The target was TusB from Enterobacterales, a small subunit of the TusBCD complex that relays sulfur for tRNA modification. Its binding site was largely helical, with a patch of aromatic and aliphatic side chains bordered by polar strand and loop residues and by a short charged stretch.

Target sequence: MLYTVSRSPYQDDFNAMLGLISDTDDVLLIQNGVLLGINENRYLIELLRTGAGIYALEADIAARGLIEQISNRVQVIDYKGFVNLTVKHKQNFAW

Starting sequence of the 72-residue minibinder: SSEERKERLIEEVVDFAYDLAEEYPSVSEELRRLAEQRREIIEELIGELSESQVRIIIRVFRSELERIVASQ

This is the structural model for those sequences.
Amino acid sequence: MLYTVSRSPYQDDFNAMLGLISDTDDVLLIQNGVLLGINENRYLIELLRTGAGIYALEADIAARGLIEQISNRVQVIDYKGFVNLTVKHKQNFAW
Amino acid sequence: SSEERKERLIEEVVDFAYDLAEEYPSVSEELRRLAEQRREIIEELIGELSESQVRIIIRVFRSELERIVASQ
């Protein structure tokens, strides 16, 4: 499954999302969701523990001035990368 | 058909982008260029996308358009 995260979640919402993610899934951070991918963000540590691939949309990182803060554990992709990631998965889920 | 619905969704968001390009002259060229680039990427892979996947992809594109005009 591809999980698209467009907002910084409340703690309870985040725990529910974590419970669904497996190591065959990918997570894409878009819009305000890119804040989960910055260095030392505690939610990023939990996302990485799922074993899922963690991606963030370059345009959303740049628009928020986060280029220097994004973790090197997050794979930054452009729009074409996003469409290809969408094709990879049978289903997508938006948080 | 499902393929026709997907093509209509793309046409609608591209038309929306061109409408914004007319409304916001200062970013008109940027909006038109983005619309053509996004359409080309989506059309290349549309046969491998479900209708629900196309809707997600278009939502991200609409968000890009709205961000560009919001800076005006």

All structures and effects on binding described here were inferred by computation, and none was observed in an experiment.

In the starting model, helices 2 and 3 of the binder lay against the target helix that carries Tyr79, Phe82, Val83, Thr86 and Val87. Helix 3 also reached the target's Gln31, Ala63 and Asn92. Each variant was made from the best design so far, called the template, and was compared with it.

The R38M mutation, in helix 2, was predicted to be very harmful. Binder Arg38 had rested against target Tyr79, whereas the methionine variant could not be placed on the target with confidence. Arginine can lay its flat, charged end against an aromatic ring, but without a reliable model the loss could not be traced to that interaction.

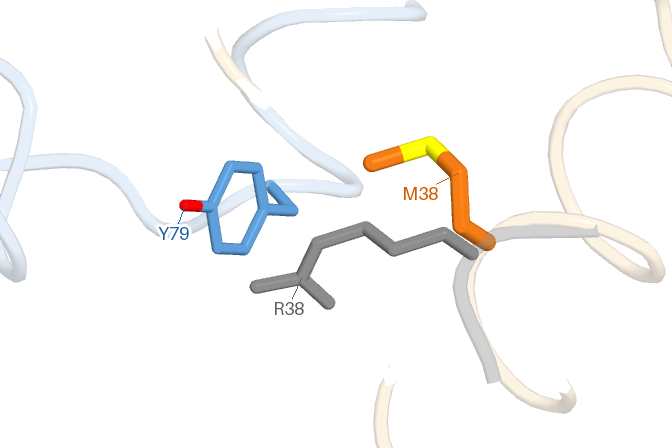
The R38M mutation beside target Tyr79, with the old side chain in gray, the new one in orange and the target in blue. Throughout, dashed lines are the polar contacts of just the one model drawn; the description keeps to bonds found in a majority of the models.

With E48P, at the end of helix 2, the design came out far behind in the prediction. Binder Glu48 had touched target Val87, and the variant had no dependable binding arrangement. Proline lacks a backbone amide hydrogen and restricts the chain, so it may have distorted the helix end and the adjoining loop. The starting design remained the template.

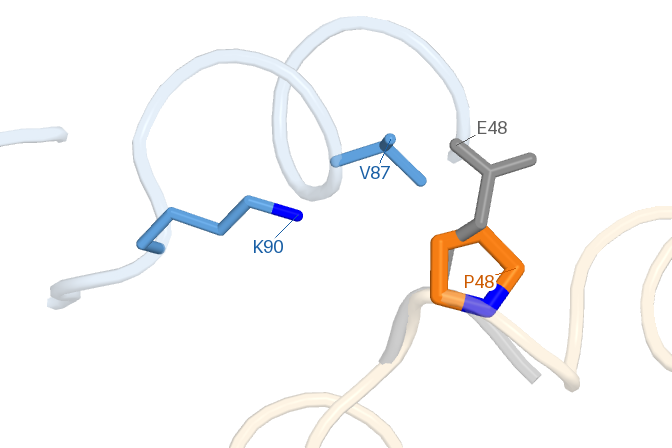
The E48P mutation, with target Val87 and Lys90.

The modelled interface improved with I56L, in helix 3. Binder Ile56 had contacted only Asn92 of the target, while leucine kept that contact and also reached Thr4 and Phe82. The two side chains are the same size, but leucine branches farther from the backbone, which probably put its nonpolar bulk closer to the target's aromatic ring. This variant became the template.

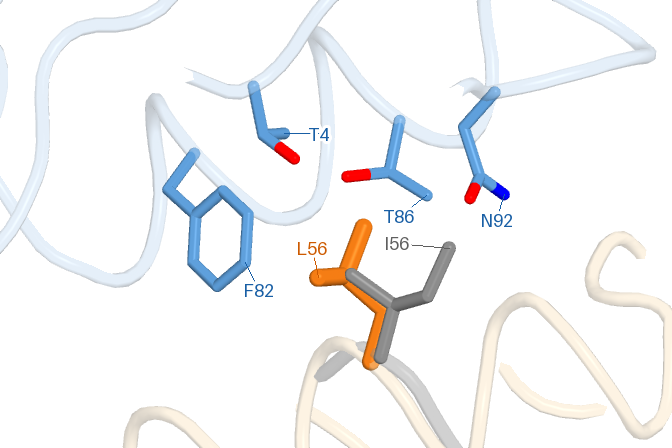
The I56L mutation among target Thr4, Phe82, Thr86 and Asn92.

Q37R, in helix 2, was predicted to be harmful and was not retained. Neither the glutamine nor the arginine at this binder position made a lasting contact with the target, so the contacts did not explain the result.

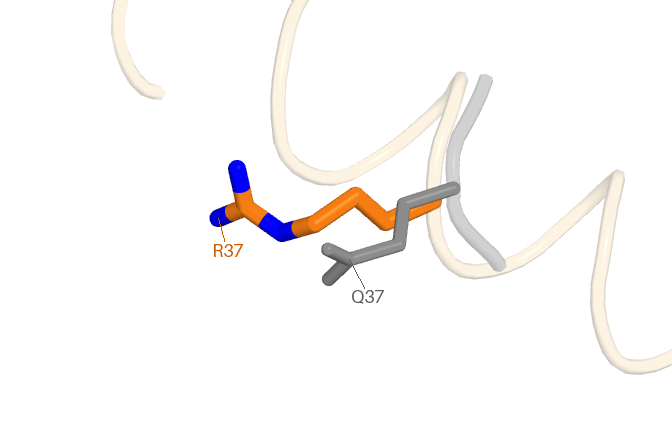
The Q37R mutation, with no target residue near enough to be drawn.

The R67D variant, altered toward the end of helix 3, came out far ahead in the prediction. In the template, binder Arg67 formed a salt bridge with target Asp60 and touched Ala63, but it also sat near the positive charge of target Arg64. Aspartate reversed the arrangement, pairing with Arg64 while lying near the negative Asp60. Attraction and repulsion were thus present in both models, and the gain suggested that the short acidic side chain was better positioned between these opposite charges. R67D was carried forward with I56L.

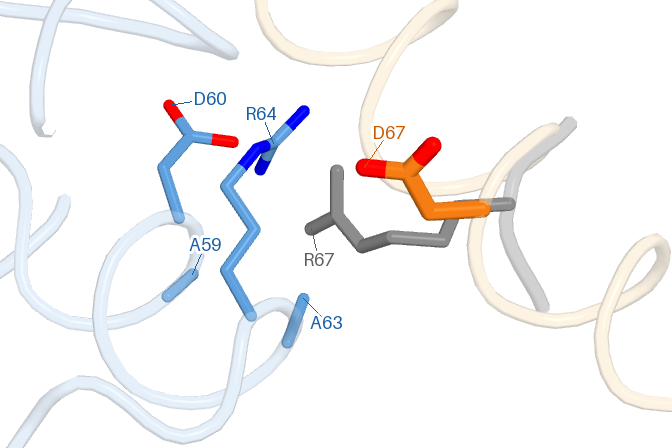
The R67D mutation, with target Ala59, Asp60, Ala63 and Arg64.

S63N, one turn earlier in helix 3, was predicted to be harmless but brought no advantage. Binder Ser63 had made a hydrogen bond to target Gln31, and asparagine stayed in contact without that bond. Elsewhere, binder Val60 gained contact with target Tyr79, and the salt bridge from binder Asp67 to target Arg64 disappeared. The changes may have offset one another, and the result cautioned against crediting that bridge alone for the effect of R67D. Serine was kept.

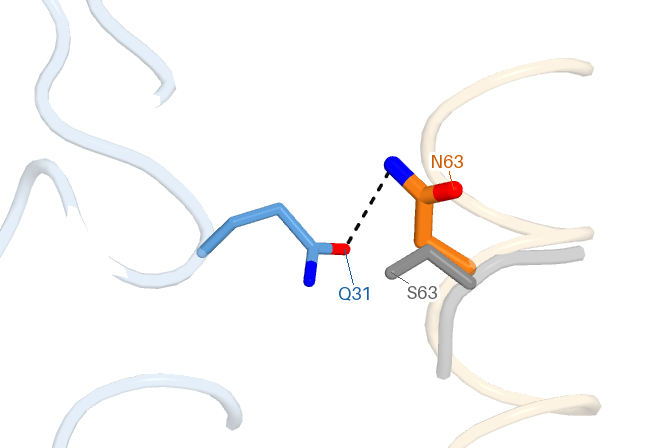
The S63N mutation next to target Gln31.

L56F left the design about level with the template in the prediction. Like leucine, phenylalanine contacted target Thr4 and Phe82, but it no longer met Asn92, and the neighbouring binder Ile57 lost its packing against target Tyr79. The site appeared to accept a larger nonpolar side chain with some adjustment and no net benefit, so Leu56 stayed.

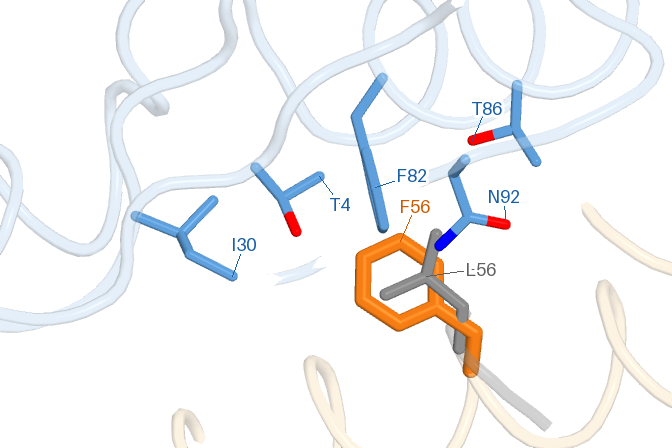
The L56F mutation among target Thr4, Ile30, Phe82, Thr86 and Asn92.

The modelled interface deteriorated sharply with I41Y, in helix 2. Binder Ile41 had nestled among target Tyr79, Lys80 and Val83, in the middle of the helical patch, and with tyrosine no trustworthy complex emerged. A plausible reading was that a space suited to a compact aliphatic side chain could not take a long, rigid ring with a polar tip.

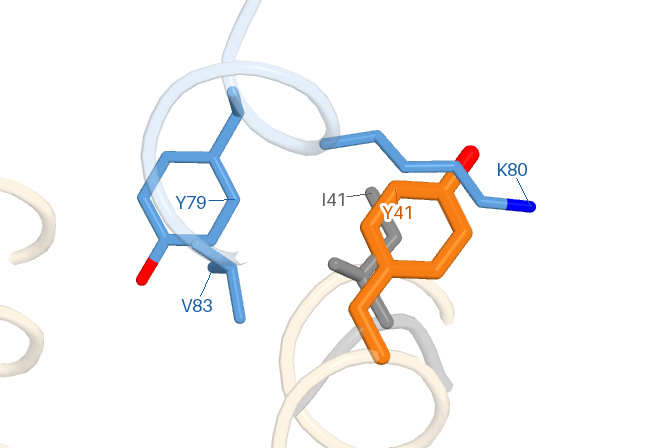
The I41Y mutation, with target Tyr79, Lys80 and Val83.

L56Y came out far behind the template in the prediction. Tyrosine preserved the leucine's contacts with target Thr4, Phe82 and Asn92, added a hydrogen bond to Thr4 and extended to Ala94. Binder Leu49 gained contact with target Thr86, while binder Ile57 lost its packing against target Tyr79. That loss had also occurred with phenylalanine, which was tolerated, so the hydroxyl group was the likelier cause. Fitting it in and removing it from water may have cost more than the new hydrogen bond returned.

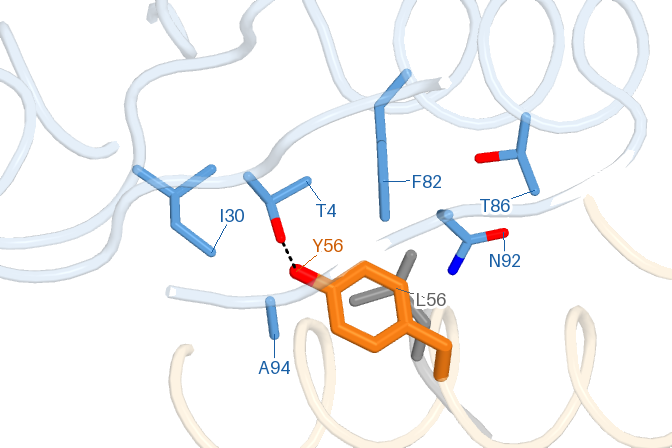
The L56Y mutation among target Thr4, Ile30, Phe82, Thr86, Asn92 and Ala94.

R38V, in helix 2, was predicted to be roughly neutral. Valine lay against target Tyr79 as arginine had. In the same helix, however, binder Ile42 and Leu45 lost contact with target Tyr79 and Val83, respectively. In helix 3, binder Asp67 gained a hydrogen bond to target Gln31, and binder Glu64 came near the like charge of target Asp60. Arginine was evidently replaceable in this template, but with nothing gained it was kept.

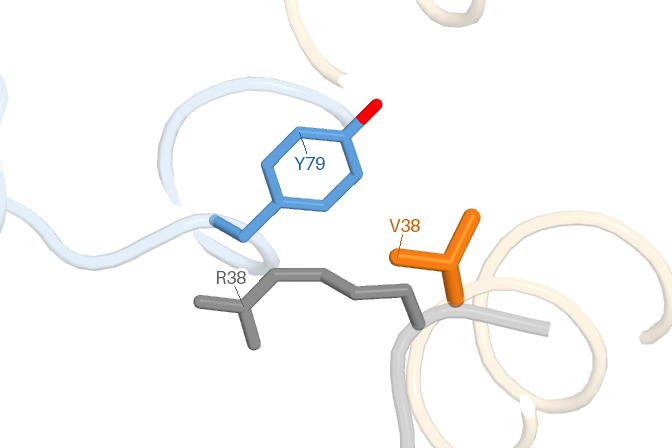
The R38V mutation beside target Tyr79.

Q53K, near the start of helix 3, was predicted to be helpful. Both glutamine and lysine made hydrogen bonds to the backbone of target Thr86 and His89 and leaned against Thr86. The new contact appeared nearby, between Leu49 in the binder's loop and target Val83. Backbone carbonyls at the end of a helix are good partners for a positive charge, which may have favored lysine, although closer seating of the loop could also have contributed. Q53K joined I56L and R67D in the template.

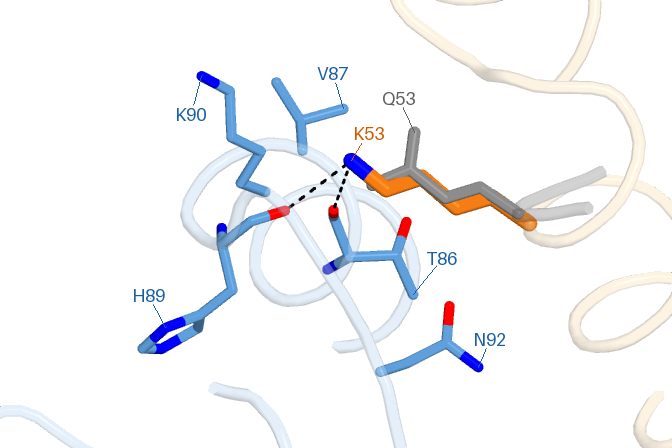
The Q53K mutation, with target Thr86, Val87, His89, Lys90 and Asn92.

The F61A variant, in helix 3, came out about even in the prediction and was not adopted. Binder Phe61 had contacted target Tyr79, and alanine still did so despite its much smaller size. The ring therefore seemed to add little, perhaps because other binder side chains already surrounded the tyrosine.

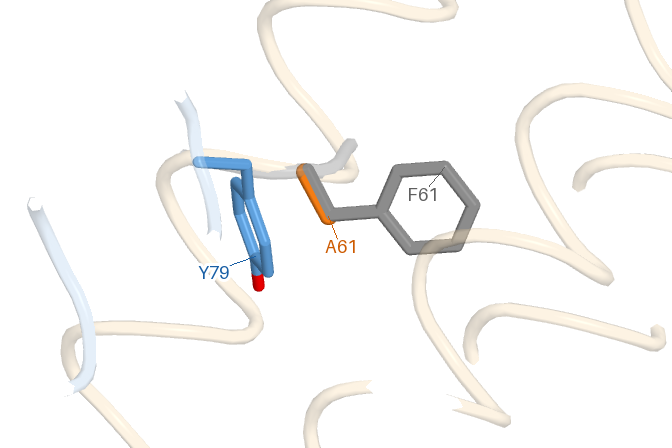
The F61A mutation beside target Tyr79.

With E64I, also in helix 3, the modelled interface deteriorated greatly. Binder Glu64 and its replacement both touched target Ala59, so the contacts offered no explanation. A nonpolar side chain branched close to the backbone might suit this helical position, near the target's charged stretch, less well than a flexible polar one.

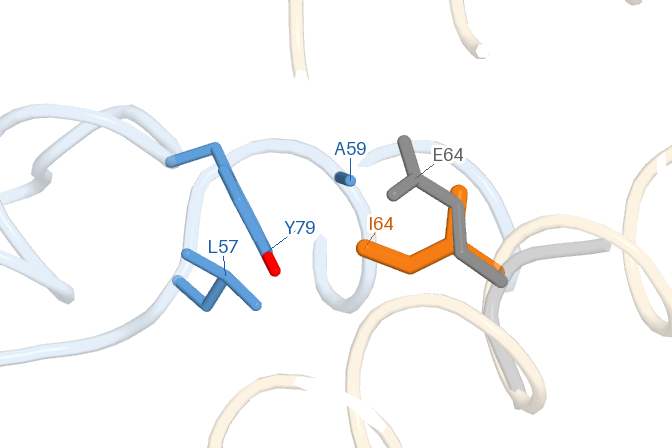
The E64I mutation, with target Leu57, Ala59 and Tyr79.

L56V fell behind the template in the prediction. Where binder Leu56 had been seated against target Thr4, Phe82 and Asn92, valine only grazed Phe82 and Asn92. This agreed with the earlier comparison against isoleucine, since both side chains branch next to the backbone and both appeared to fall short of the surface that leucine reached.

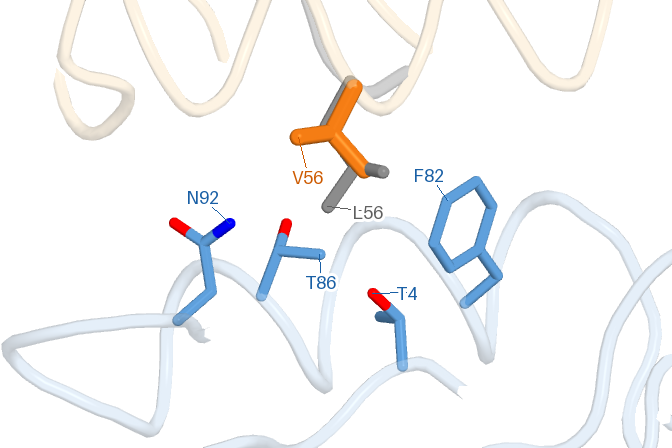
The L56V mutation among target Thr4, Phe82, Thr86 and Asn92.

S28G, in helix 2, was predicted to be harmless. Neither residue at this binder position engaged the target consistently. Glycine tends to loosen helices, but no net effect was apparent here, and the template was unchanged.

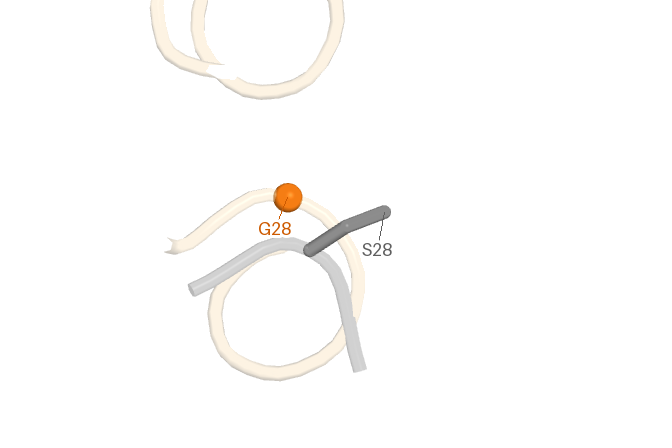
The S28G mutation, with no target residue close enough to be shown.

R38V was then made in the template that contained Lys53, and it came out far behind in the prediction. Valine again preserved the contact with target Tyr79, and binder Leu45 again parted from target Val83. This time the binder also lost the salt bridge from Glu44 to target Lys80 and the hydrogen bond from Ser63 to target Gln31. Binder Glu64 instead bonded to Gln31, touched target Leu57 and approached the negative charge of target Asp60. These scattered changes suggested a shift in how both helices sat. Why the two templates responded so differently was unclear, but tolerance in one did not carry over to the other.

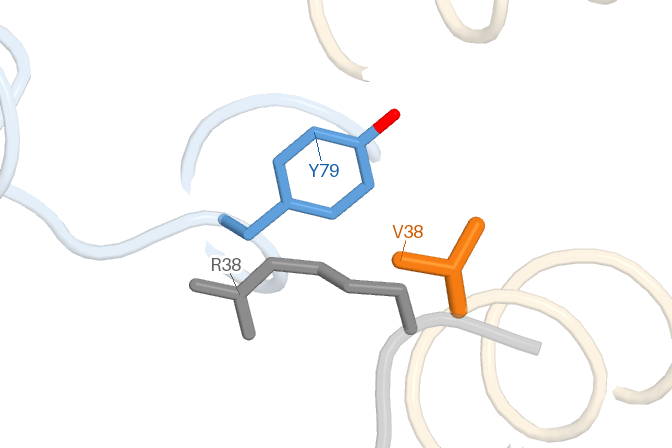
The R38V mutation, shown with target Tyr79.

R33A, in helix 2, made no appreciable difference to the prediction. Binder Arg33 had no persistent contact with the target, and neither did alanine, which was consistent with a position outside the interface. The mutation was not carried forward.

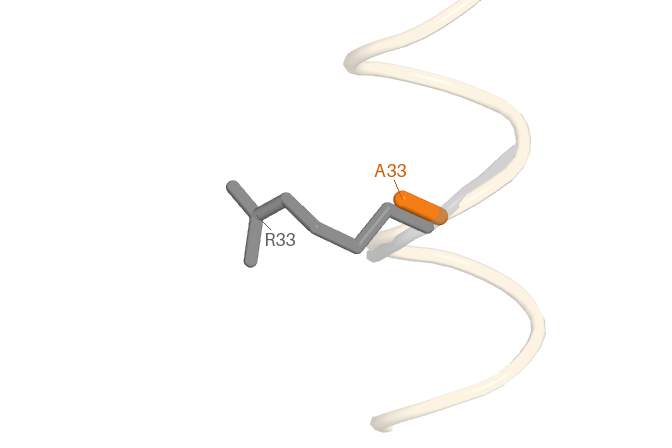
The R33A mutation, with no target residue near enough to appear.

The best design overall combined Q53K, I56L and R67D, all in helix 3. It came out far ahead of the starting design in the prediction, and its interface was modelled with confidence.

Final sequence: SSEERKERLIEEVVDFAYDLAEEYPSVSEELRRLAEQRREIIEELIGELSESKVRLIIRVFRSELEDIVASQ

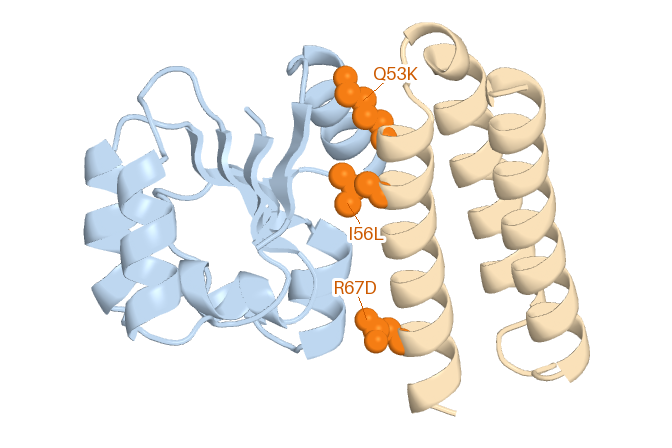
The final complex, with the target in pale blue, the binder in pale orange and the side chains changed by Q53K, I56L and R67D as orange spheres.

Taken together, the predictions favored a binder that covered target Tyr79, Phe82, Val83 and Val87 mainly with aliphatic side chains. Binder Ile41 and Ile57 lay at the centre of this surface, supported by Ile42, Leu45, Leu49 and Val60, although of these only Ile41 was varied. At binder position 56, the preference was for a nonpolar side chain long enough to reach target Thr4 and Phe82. Leucine served, phenylalanine did about as well, and isoleucine and valine did less well. Around this core, the predictions favored lysine at binder position 53, facing the backbone of target Thr86 and His89, and aspartate over arginine at position 67, beside target Arg64. They also supported keeping binder Arg38 and Glu64, whereas positions 28, 33, 61 and 63 tolerated the substitutions tried.

The predictions disfavored tyrosine at binder positions 41 and 56, proline at 48, isoleucine at 64, arginine at 37, and methionine or, depending on the template, valine at 38. Additional contacts were not enough by themselves, and the modelled site appeared to reward side chains whose shape and charge matched the part of TusB they faced.